Interviewer: The target is a DUF423 domain-containing protein from Streptosporangiaceae.

Its sequence, possibly a single domain, is: MTSSDSTPAPRAWIVWSLRVTATAHLAGVLAQAALAGLFVTGDVDLLTWHRDNGGFTHAVLYLQLLAAVLLWRPGRGAGWPAVASAGLVVVETVQVALGQWRVLGGHFPLGMAIFGLSAVFTAWTWLALRRRTSAAGAA

The starting minibinder is: KKEEEKKITKTLLKIVLKINVTFAKDVAKNIKDDDDDDDDDDDDAVTVISIIEKINAILFYSMLKVVDSQ

A model of the two together, with the target as the first chain:
């Protein structure tokens, strides 16, 4: 190998796709926490909004996973973002099930897990991947 | 009943904290292992991720206190 680089630089559109979907998912997770806290005060209309936002947030997570796979396979980037996103999908699916079964003792801790994982993941997409967006910055 | 649910919730919170801490550490390690050793941007990214992990830990311990007080 004549290059000291172990992986090629990912394309800017793949990086931005991952950044945008991760950020949107994190915002949805925060919105879920806020809606959960508010509907506990007795406003049952917020339960409908919580359910709808949960569906949106989960759909965005699948988009995050797709972007991570694009980074991994065609982008020839690291594979751990795709593994982490797949793990988030599994955990978030379990969280949705726990909410439907009203197992709130498990539902709230899993929501905190998803938030913490998503926060670290999103920070990485903005802070560590920044060095690979030189083509987008140069334009 | 109530006491059993409380124990389950506390156990899950501890597991969640461990998962979040492990993930933050693995991300930070990948940043430092995968790039140039003298790259200041990598140190900044690791620092921010460490701060996020600490904030998450504070939130988890606060939730543990709330569960204990019930």
């Amino acid at each position: 190998m004549t290059s000291s680089d172990s992986t090629p630089a990912p394309r800017a559109w793949i990086v931005w796709s991952l950044r945008v979907t991760a950020t949107a998912h994190l915002a949805g997770v925060l919105a879920q926490a806020a809606l959960a806290g508010l509907f506990v005060t007795g406003d049952v209309d917020l339960l409908t909004w919580h359910r709808d936002n949960g569906g949106f947030t989960h759909a965005v997570l699948y988009l995050q996973l797709l972007a991570a796979v694009l980074l991994w396979r065609p982008g020839r980037g690291a594979g751990w973002p795709a593994v982490a996103s797949a793990g988030l999908v599994v955990v978030e699916t379990v969280q949705v099930a726990l909410g439907q079964w009203r197992v709130l003792g498990g539902h709230f801790p899993l929501g905190m897990a998803i938030f913490g994982l998503s926060a670290v993941f999103t920070a990485w997409t903005w802070l560590a991947l920044r060095r690979r967006t030189s083509a987008a910055g140069a334009a | 009943k109530k006491e059993e649910e409380k124990k389950i919730t506390k156990t899950l919170l501890k597991i969640v904290l461990k998962i979040n801490v492990t993930f933050a550490k693995d991300v930070a390690k990948n940043i430092k292992d995968d790039d140039d050793d003298d790259d200041d941007d990598d140190d900044d990214a690791v620092t921010v991720i460490s701060i996020i992990e600490k904030i998450n830990a504070i939130l988890f311990y606060s939730m543990l206190k709330v569960v204990d007080s019930q």

Designer: All structures and outcomes here are predictions, with no binding measurements behind them.

Interviewer: The first trial is L12F/L13I, in the binder's first helix. What happens?

Designer: The pair is expected to enhance affinity, and this design becomes the incumbent. Binder Leu12 touches only target Pro109, whereas Phe12 also reaches Gly106 and Leu110. Ile13 keeps the old leucine's contact with Pro109. Elsewhere, binder Asn20 gains contact with target Ala113 and a hydrogen bond to the Leu117 backbone, and binder Asp34 meets target Arg132. Binder Thr9 loses its hydrogen bond to the backbone of target Gly105. The broad ring plausibly covers more nonpolar surface, but neither mutation can be credited alone.

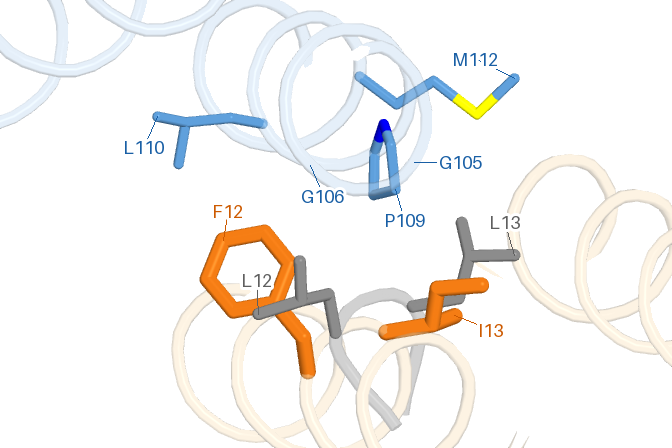
L12F/L13I, with old side chains in gray, new ones in orange, and target Gly105, Gly106, Pro109, Leu110 and Met112 in blue. Here and below, any dashes link polar atoms that lie close in one sampled model; the discussion ignores those that don't recur across predictions.

Interviewer: What about I13R/N20Y, in the same helix?

Designer: It is predicted to be severely damaging, so the incumbent stays. Binder Ile13 normally rests against target Pro109, and binder Asn20 against target Ala113 and Leu117. The mutant cannot be placed reliably, so its contacts are unknown. Arginine may bring charge into a nonpolar patch, or tyrosine may be too large to fit.

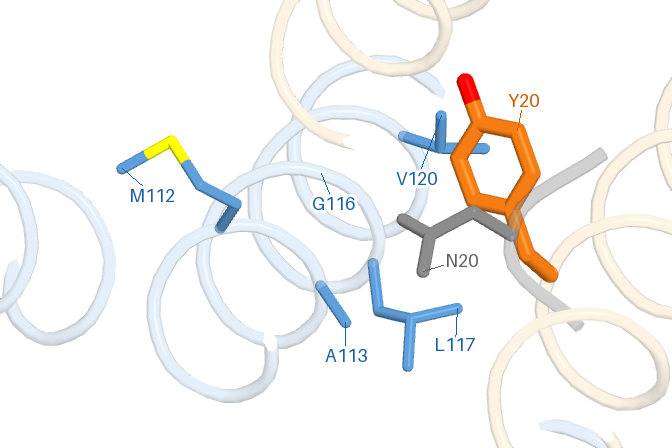
N20Y with target Met112, Ala113, Gly116, Leu117 and Val120.

Interviewer: And N30Q, farther along that helix?

Designer: The modelled interaction is about as strong as before, and the mutation is not kept. Binder Asn30 lies against target Trp80 and hydrogen-bonds to it. Glutamine, one carbon longer, keeps the contact without the bond. A salt bridge between binder Asp34 and target Arg132 also goes, so neither polar link appears essential.

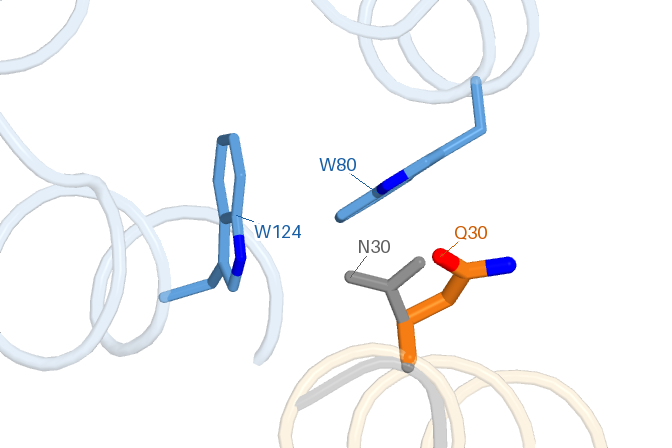
N30Q with target Trp80 and Trp124.

Interviewer: What does K1S do at the binder's amino terminus?

Designer: It is predicted to be advantageous and joins the incumbent. It removes a long, positively charged side chain, but neither lysine nor serine has a lasting contact with the target. Binder Thr9 and Asp34 lose their contacts with target Gly105 and Arg132, respectively. The contacts do not explain the gain.

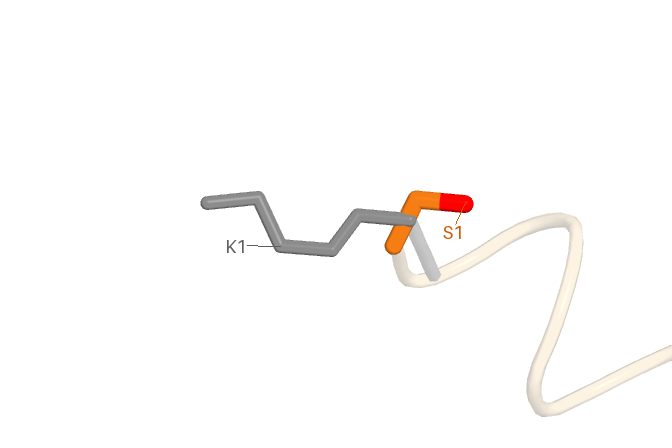
K1S, with no target residue near enough to draw.

Interviewer: How does I49F fare, in the binder's second helix?

Designer: The modelled interaction gets much weaker, and isoleucine stays. Binder Ile49 touches target Val120, while Phe49 also reaches Ala123 and Trp124. Binder Phe60 picks up target Pro109 as well. Touching more residues need not mean fitting better: the rigid ring may crowd this spot and disturb how the helices sit together.

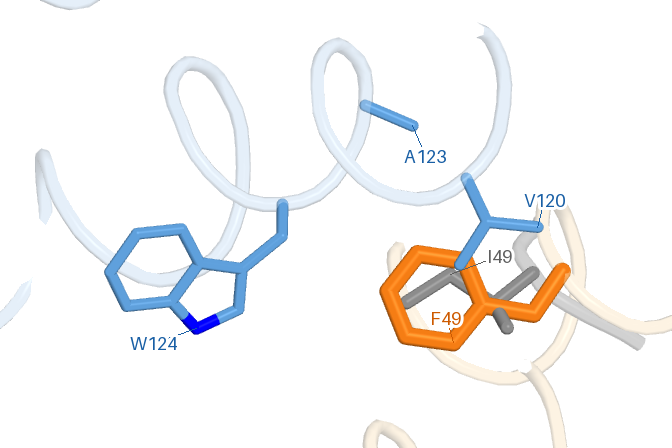
I49F with target Val120, Ala123 and Trp124.

Interviewer: What comes of N20T/F60L, with a mutation in each helix?

Designer: The modelled interaction gets stronger, and both are carried forward. Binder Thr20 keeps asparagine's contacts with target Ala113 and Leu117, but not its hydrogen bond to the Leu117 backbone. Binder Phe60 touches target Met112 and Ala113, whereas Leu60 touches Pro109 and Met112. Binder Ile49 also gains target Trp124, and binder Asn56 gains target Gly116. Smaller side chains may let the helices settle more snugly, though the share of each mutation is unknown.

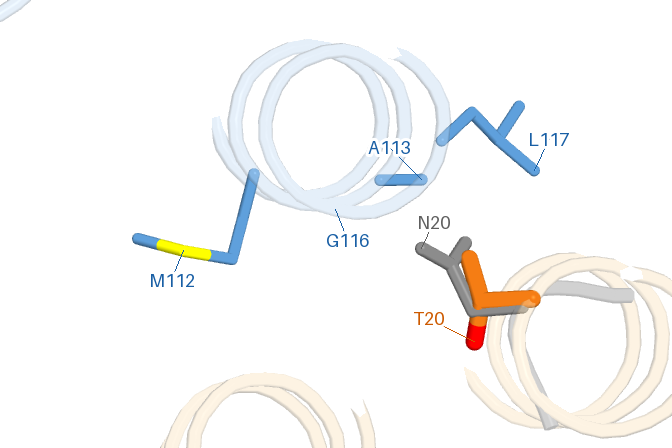
N20T with target Met112, Ala113, Gly116 and Leu117.

Interviewer: What about V16L/N30Q, both in the first helix?

Designer: They are predicted to be tolerated, without displacing the incumbent. Binder Val16 touches target Ala113, and the longer leucine extends to Pro109 and Leu110 too. Binder Gln30 lacks the hydrogen bond to target Trp80, and binder Ile49 loses target Trp124. The changes could offset one another, or each could matter little.

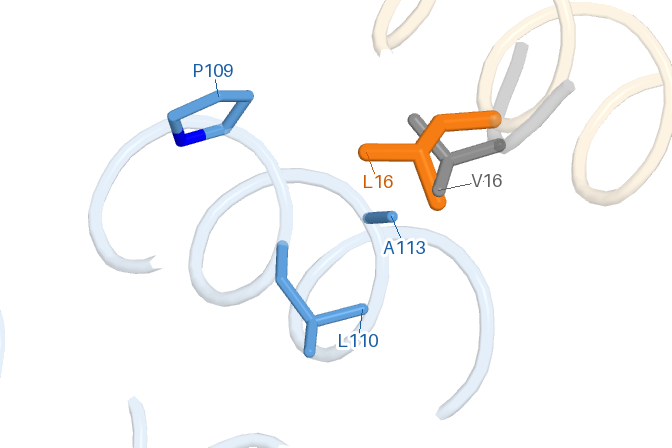
V16L with target Pro109, Leu110 and Ala113.

Interviewer: And N30Q/I51T?

Designer: Expected affinity stays about level, and neither is kept. Binder Gln30 again touches target Trp80 without bonding to it, while binder Ile19 gains contact with target Leu117. Position 51, in the binder's second helix, has no stable target partner before or after, which may be why a polar threonine is acceptable.

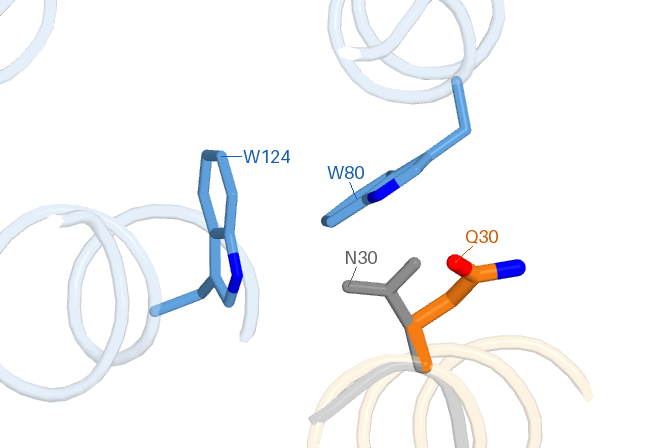
N30Q beside target Trp80 and Trp124.

Interviewer: What does N30Q do alone on the present incumbent?

Designer: It is predicted to be neutral, so Asn30 stays. The hydrogen bond to target Trp80 disappears, contact with that residue persists, and nothing else shifts. This is cleaner evidence that the bond adds little, perhaps because water can satisfy the same groups.

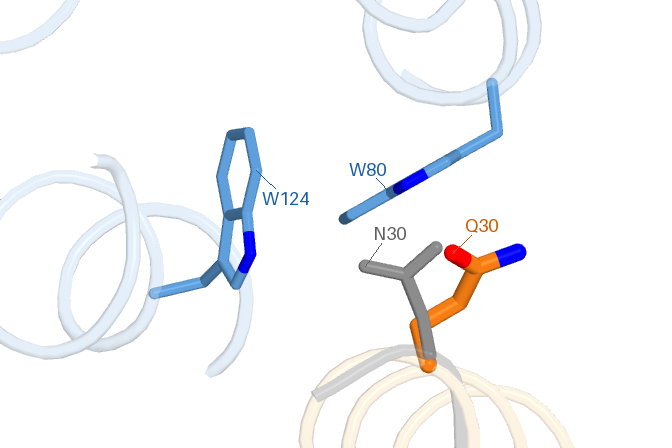
N30Q and the target's Trp80 and Trp124.

Interviewer: How about I8K/N30Q?

Designer: The modelled interaction holds steady, and the incumbent stands. Binder Gln30 gives up the same bond to target Trp80. Neither isoleucine nor lysine at position 8, early in the binder's first helix, engages the target consistently, so the new charge can probably stay in solvent.

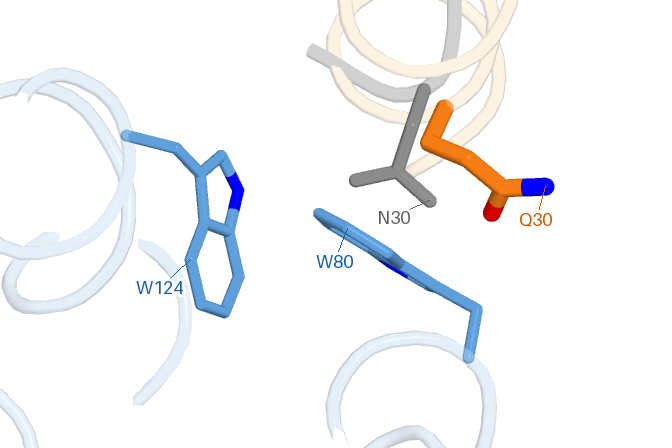
N30Q shown with target Trp80 and Trp124.

Interviewer: What happens with D26A, in the first helix?

Designer: No real change in affinity is expected, and it is set aside. Alanine generally suits a helix better than aspartate, but neither has a regular target contact here. Binder Ile49 loses target Trp124 at no evident cost.

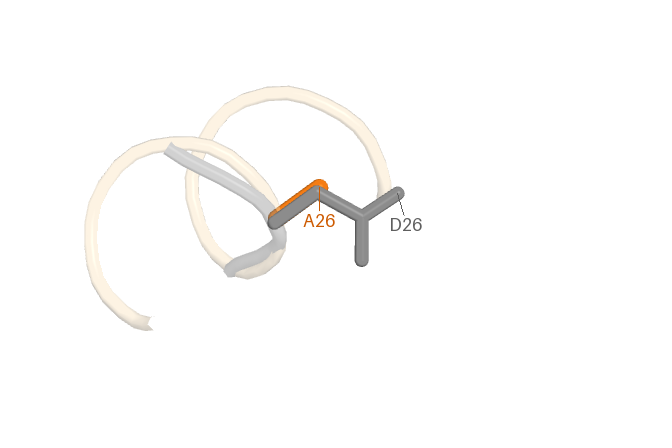
D26A, with no target residue close enough to show.

Interviewer: And V16L by itself?

Designer: It is predicted to be tolerated but no better, so valine remains. Binder Leu16 again adds target Pro109 and Leu110 to the existing Ala113 contact, while binder Ile49 loses target Trp124. There seems to be room for a longer aliphatic side chain, but no reward for it.

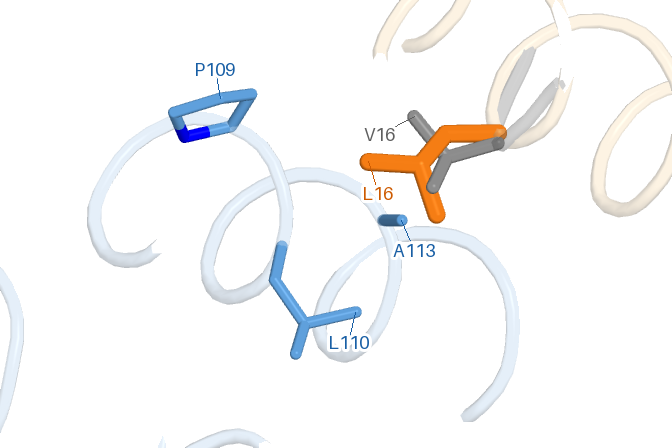
V16L beside target Pro109, Leu110 and Ala113.

Interviewer: What does T47S do in the second helix?

Designer: Predicted affinity is essentially unchanged, and the incumbent stays. Serine keeps the hydroxyl and drops a methyl group, at a position with no persistent target contact either way. Binder Ile19 gains target Leu117 without apparent benefit.

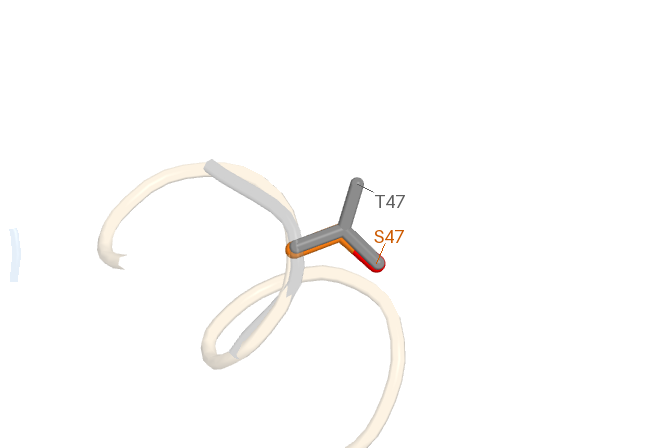
T47S, with no target residue within drawing range.

Interviewer: How does V16L/T22D fare?

Designer: The pair is predicted to be neutral and is not adopted. Binder Leu16 spans target Pro109, Leu110 and Ala113, while first-helix position 22 has no steady partner as threonine or aspartate. This time binder Ile49 keeps target Trp124, so losing that contact is unlikely to be what hides a benefit from leucine.

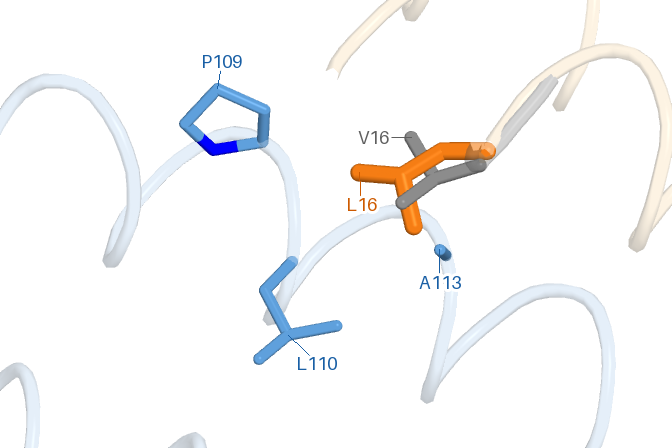
V16L and the target's Pro109, Leu110 and Ala113.

Interviewer: What about D34S, toward the end of the first helix?

Designer: The modelled interaction is much the same, so aspartate stays. Binder Asp34 only grazes Thr2 and Ser3 in a target loop, and serine makes no lasting contact. Binder Ile49 loses target Trp124. The negative charge here appears dispensable.

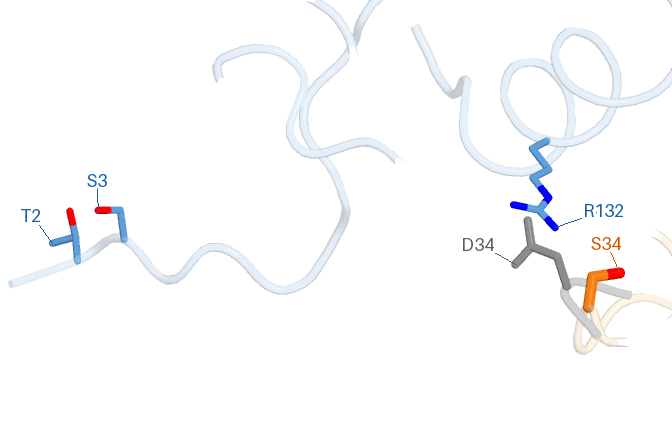
D34S with target Thr2, Ser3 and Arg132.

Interviewer: And I13Q/I31V, both in the first helix?

Designer: That is expected to reduce affinity sharply, and it is rejected. In the incumbent, Ile13 covers target Pro109, and Ile31 lies against target Trp124 and Ala128. No dependable bound arrangement emerges for the mutant. Glutamine makes one nonpolar site polar and valine shortens the other, so either or both could loosen the helix's hold.

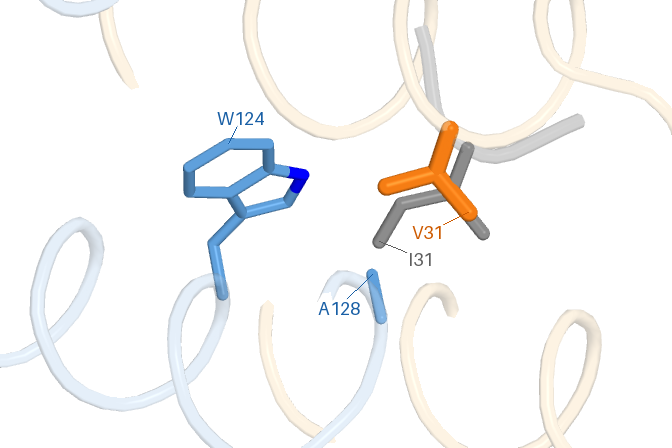
I31V with target Trp124 and Ala128.

Interviewer: What comes of K25N/N30Q?

Designer: Both together are predicted to be tolerated, leaving the incumbent in place. Position 25 in the binder's first helix loses a charge but has no stable target contact in either form. Binder Gln30 stays against target Trp80 without the hydrogen bond, and binder Ile19 gains target Leu117.

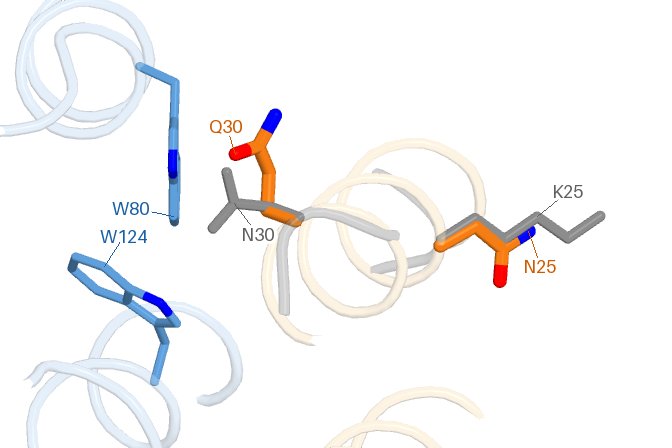
K25N/N30Q with target Trp80 and Trp124.

Interviewer: How about I58G/M63F, in the second helix?

Designer: Expected affinity hardly moves, and neither is kept. Binder Phe63 touches target Phe108, Pro109 and Met112 just as methionine does, suggesting that either hydrophobic shape serves. Binder position 58 has no regular target contact before or after, although glycine tends to loosen helices. Binder Ile49 and Leu59 lose target Trp124 and Met112, respectively, so opposing effects remain possible.

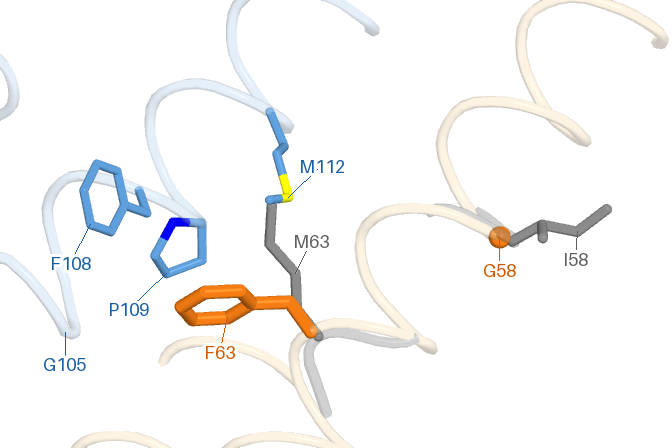
I58G/M63F with target Gly105, Phe108, Pro109 and Met112.

Interviewer: Which design is best overall?

Designer: The one carrying K1S/L12F/L13I/N20T/F60L. Its modelled interaction is far stronger than that of the start, and its interface is predicted with confidence.

Its sequence is: SKEEEKKITKTFIKIVLKITVTFAKDVAKNIKDDDDDDDDDDDDAVTVISIIEKINAILLYSMLKVVDSQ

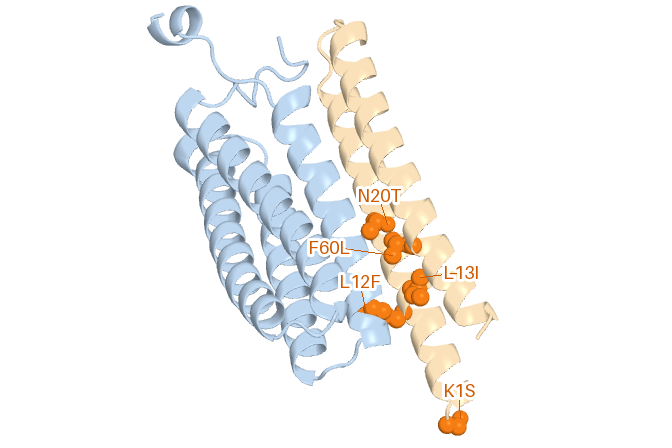
The whole final complex, with the target pale blue, the binder pale orange, and side chains that differ from the start as orange spheres.

Interviewer: What does this target want from a binder?

Designer: The predictions favor two helices laying mostly nonpolar side chains along the target's helical surface from Gly105 to Ala128. At one end, binder Phe12 covers target Gly106 and Leu110, while binder Ile13, Leu60 and Met63 surround target Pro109, and binder Leu59 meets target Met112. An aromatic residue at 12 with isoleucine at 13 is favored as a pair, as is a compact threonine at 20 with leucine at 60.

In the middle, binder Val16 and Thr20 face target Ala113, the large ring of binder Phe23 spans target Trp80, Ala84, Leu117, Val120 and Phe121, and binder Ala24, Val27, Ile49 and Ile52 gather around target Val120. Farther along, binder Ile31 meets target Trp124 and Ala128, and binder Ala45 and Val48 meet target Leu127. Binder Asp42 forms a salt bridge with target Arg130, and binder Asn56 hydrogen-bonds to the backbone of target Met112. Many of these positions are never varied, so their roles rest on the modelled structure alone.

The predictions accept valine or leucine at binder position 16 and either amide at 30. They are indifferent to most mutations away from the interface, apart from an unexplained preference for serine at 1. They argue against phenylalanine at 49, and against charged or polar residues at 13 when paired with a bulky tyrosine at 20 or a shorter valine at 31. Overall, they favor nonpolar side chains sized to the available space over simply adding contacts or hydrogen bonds.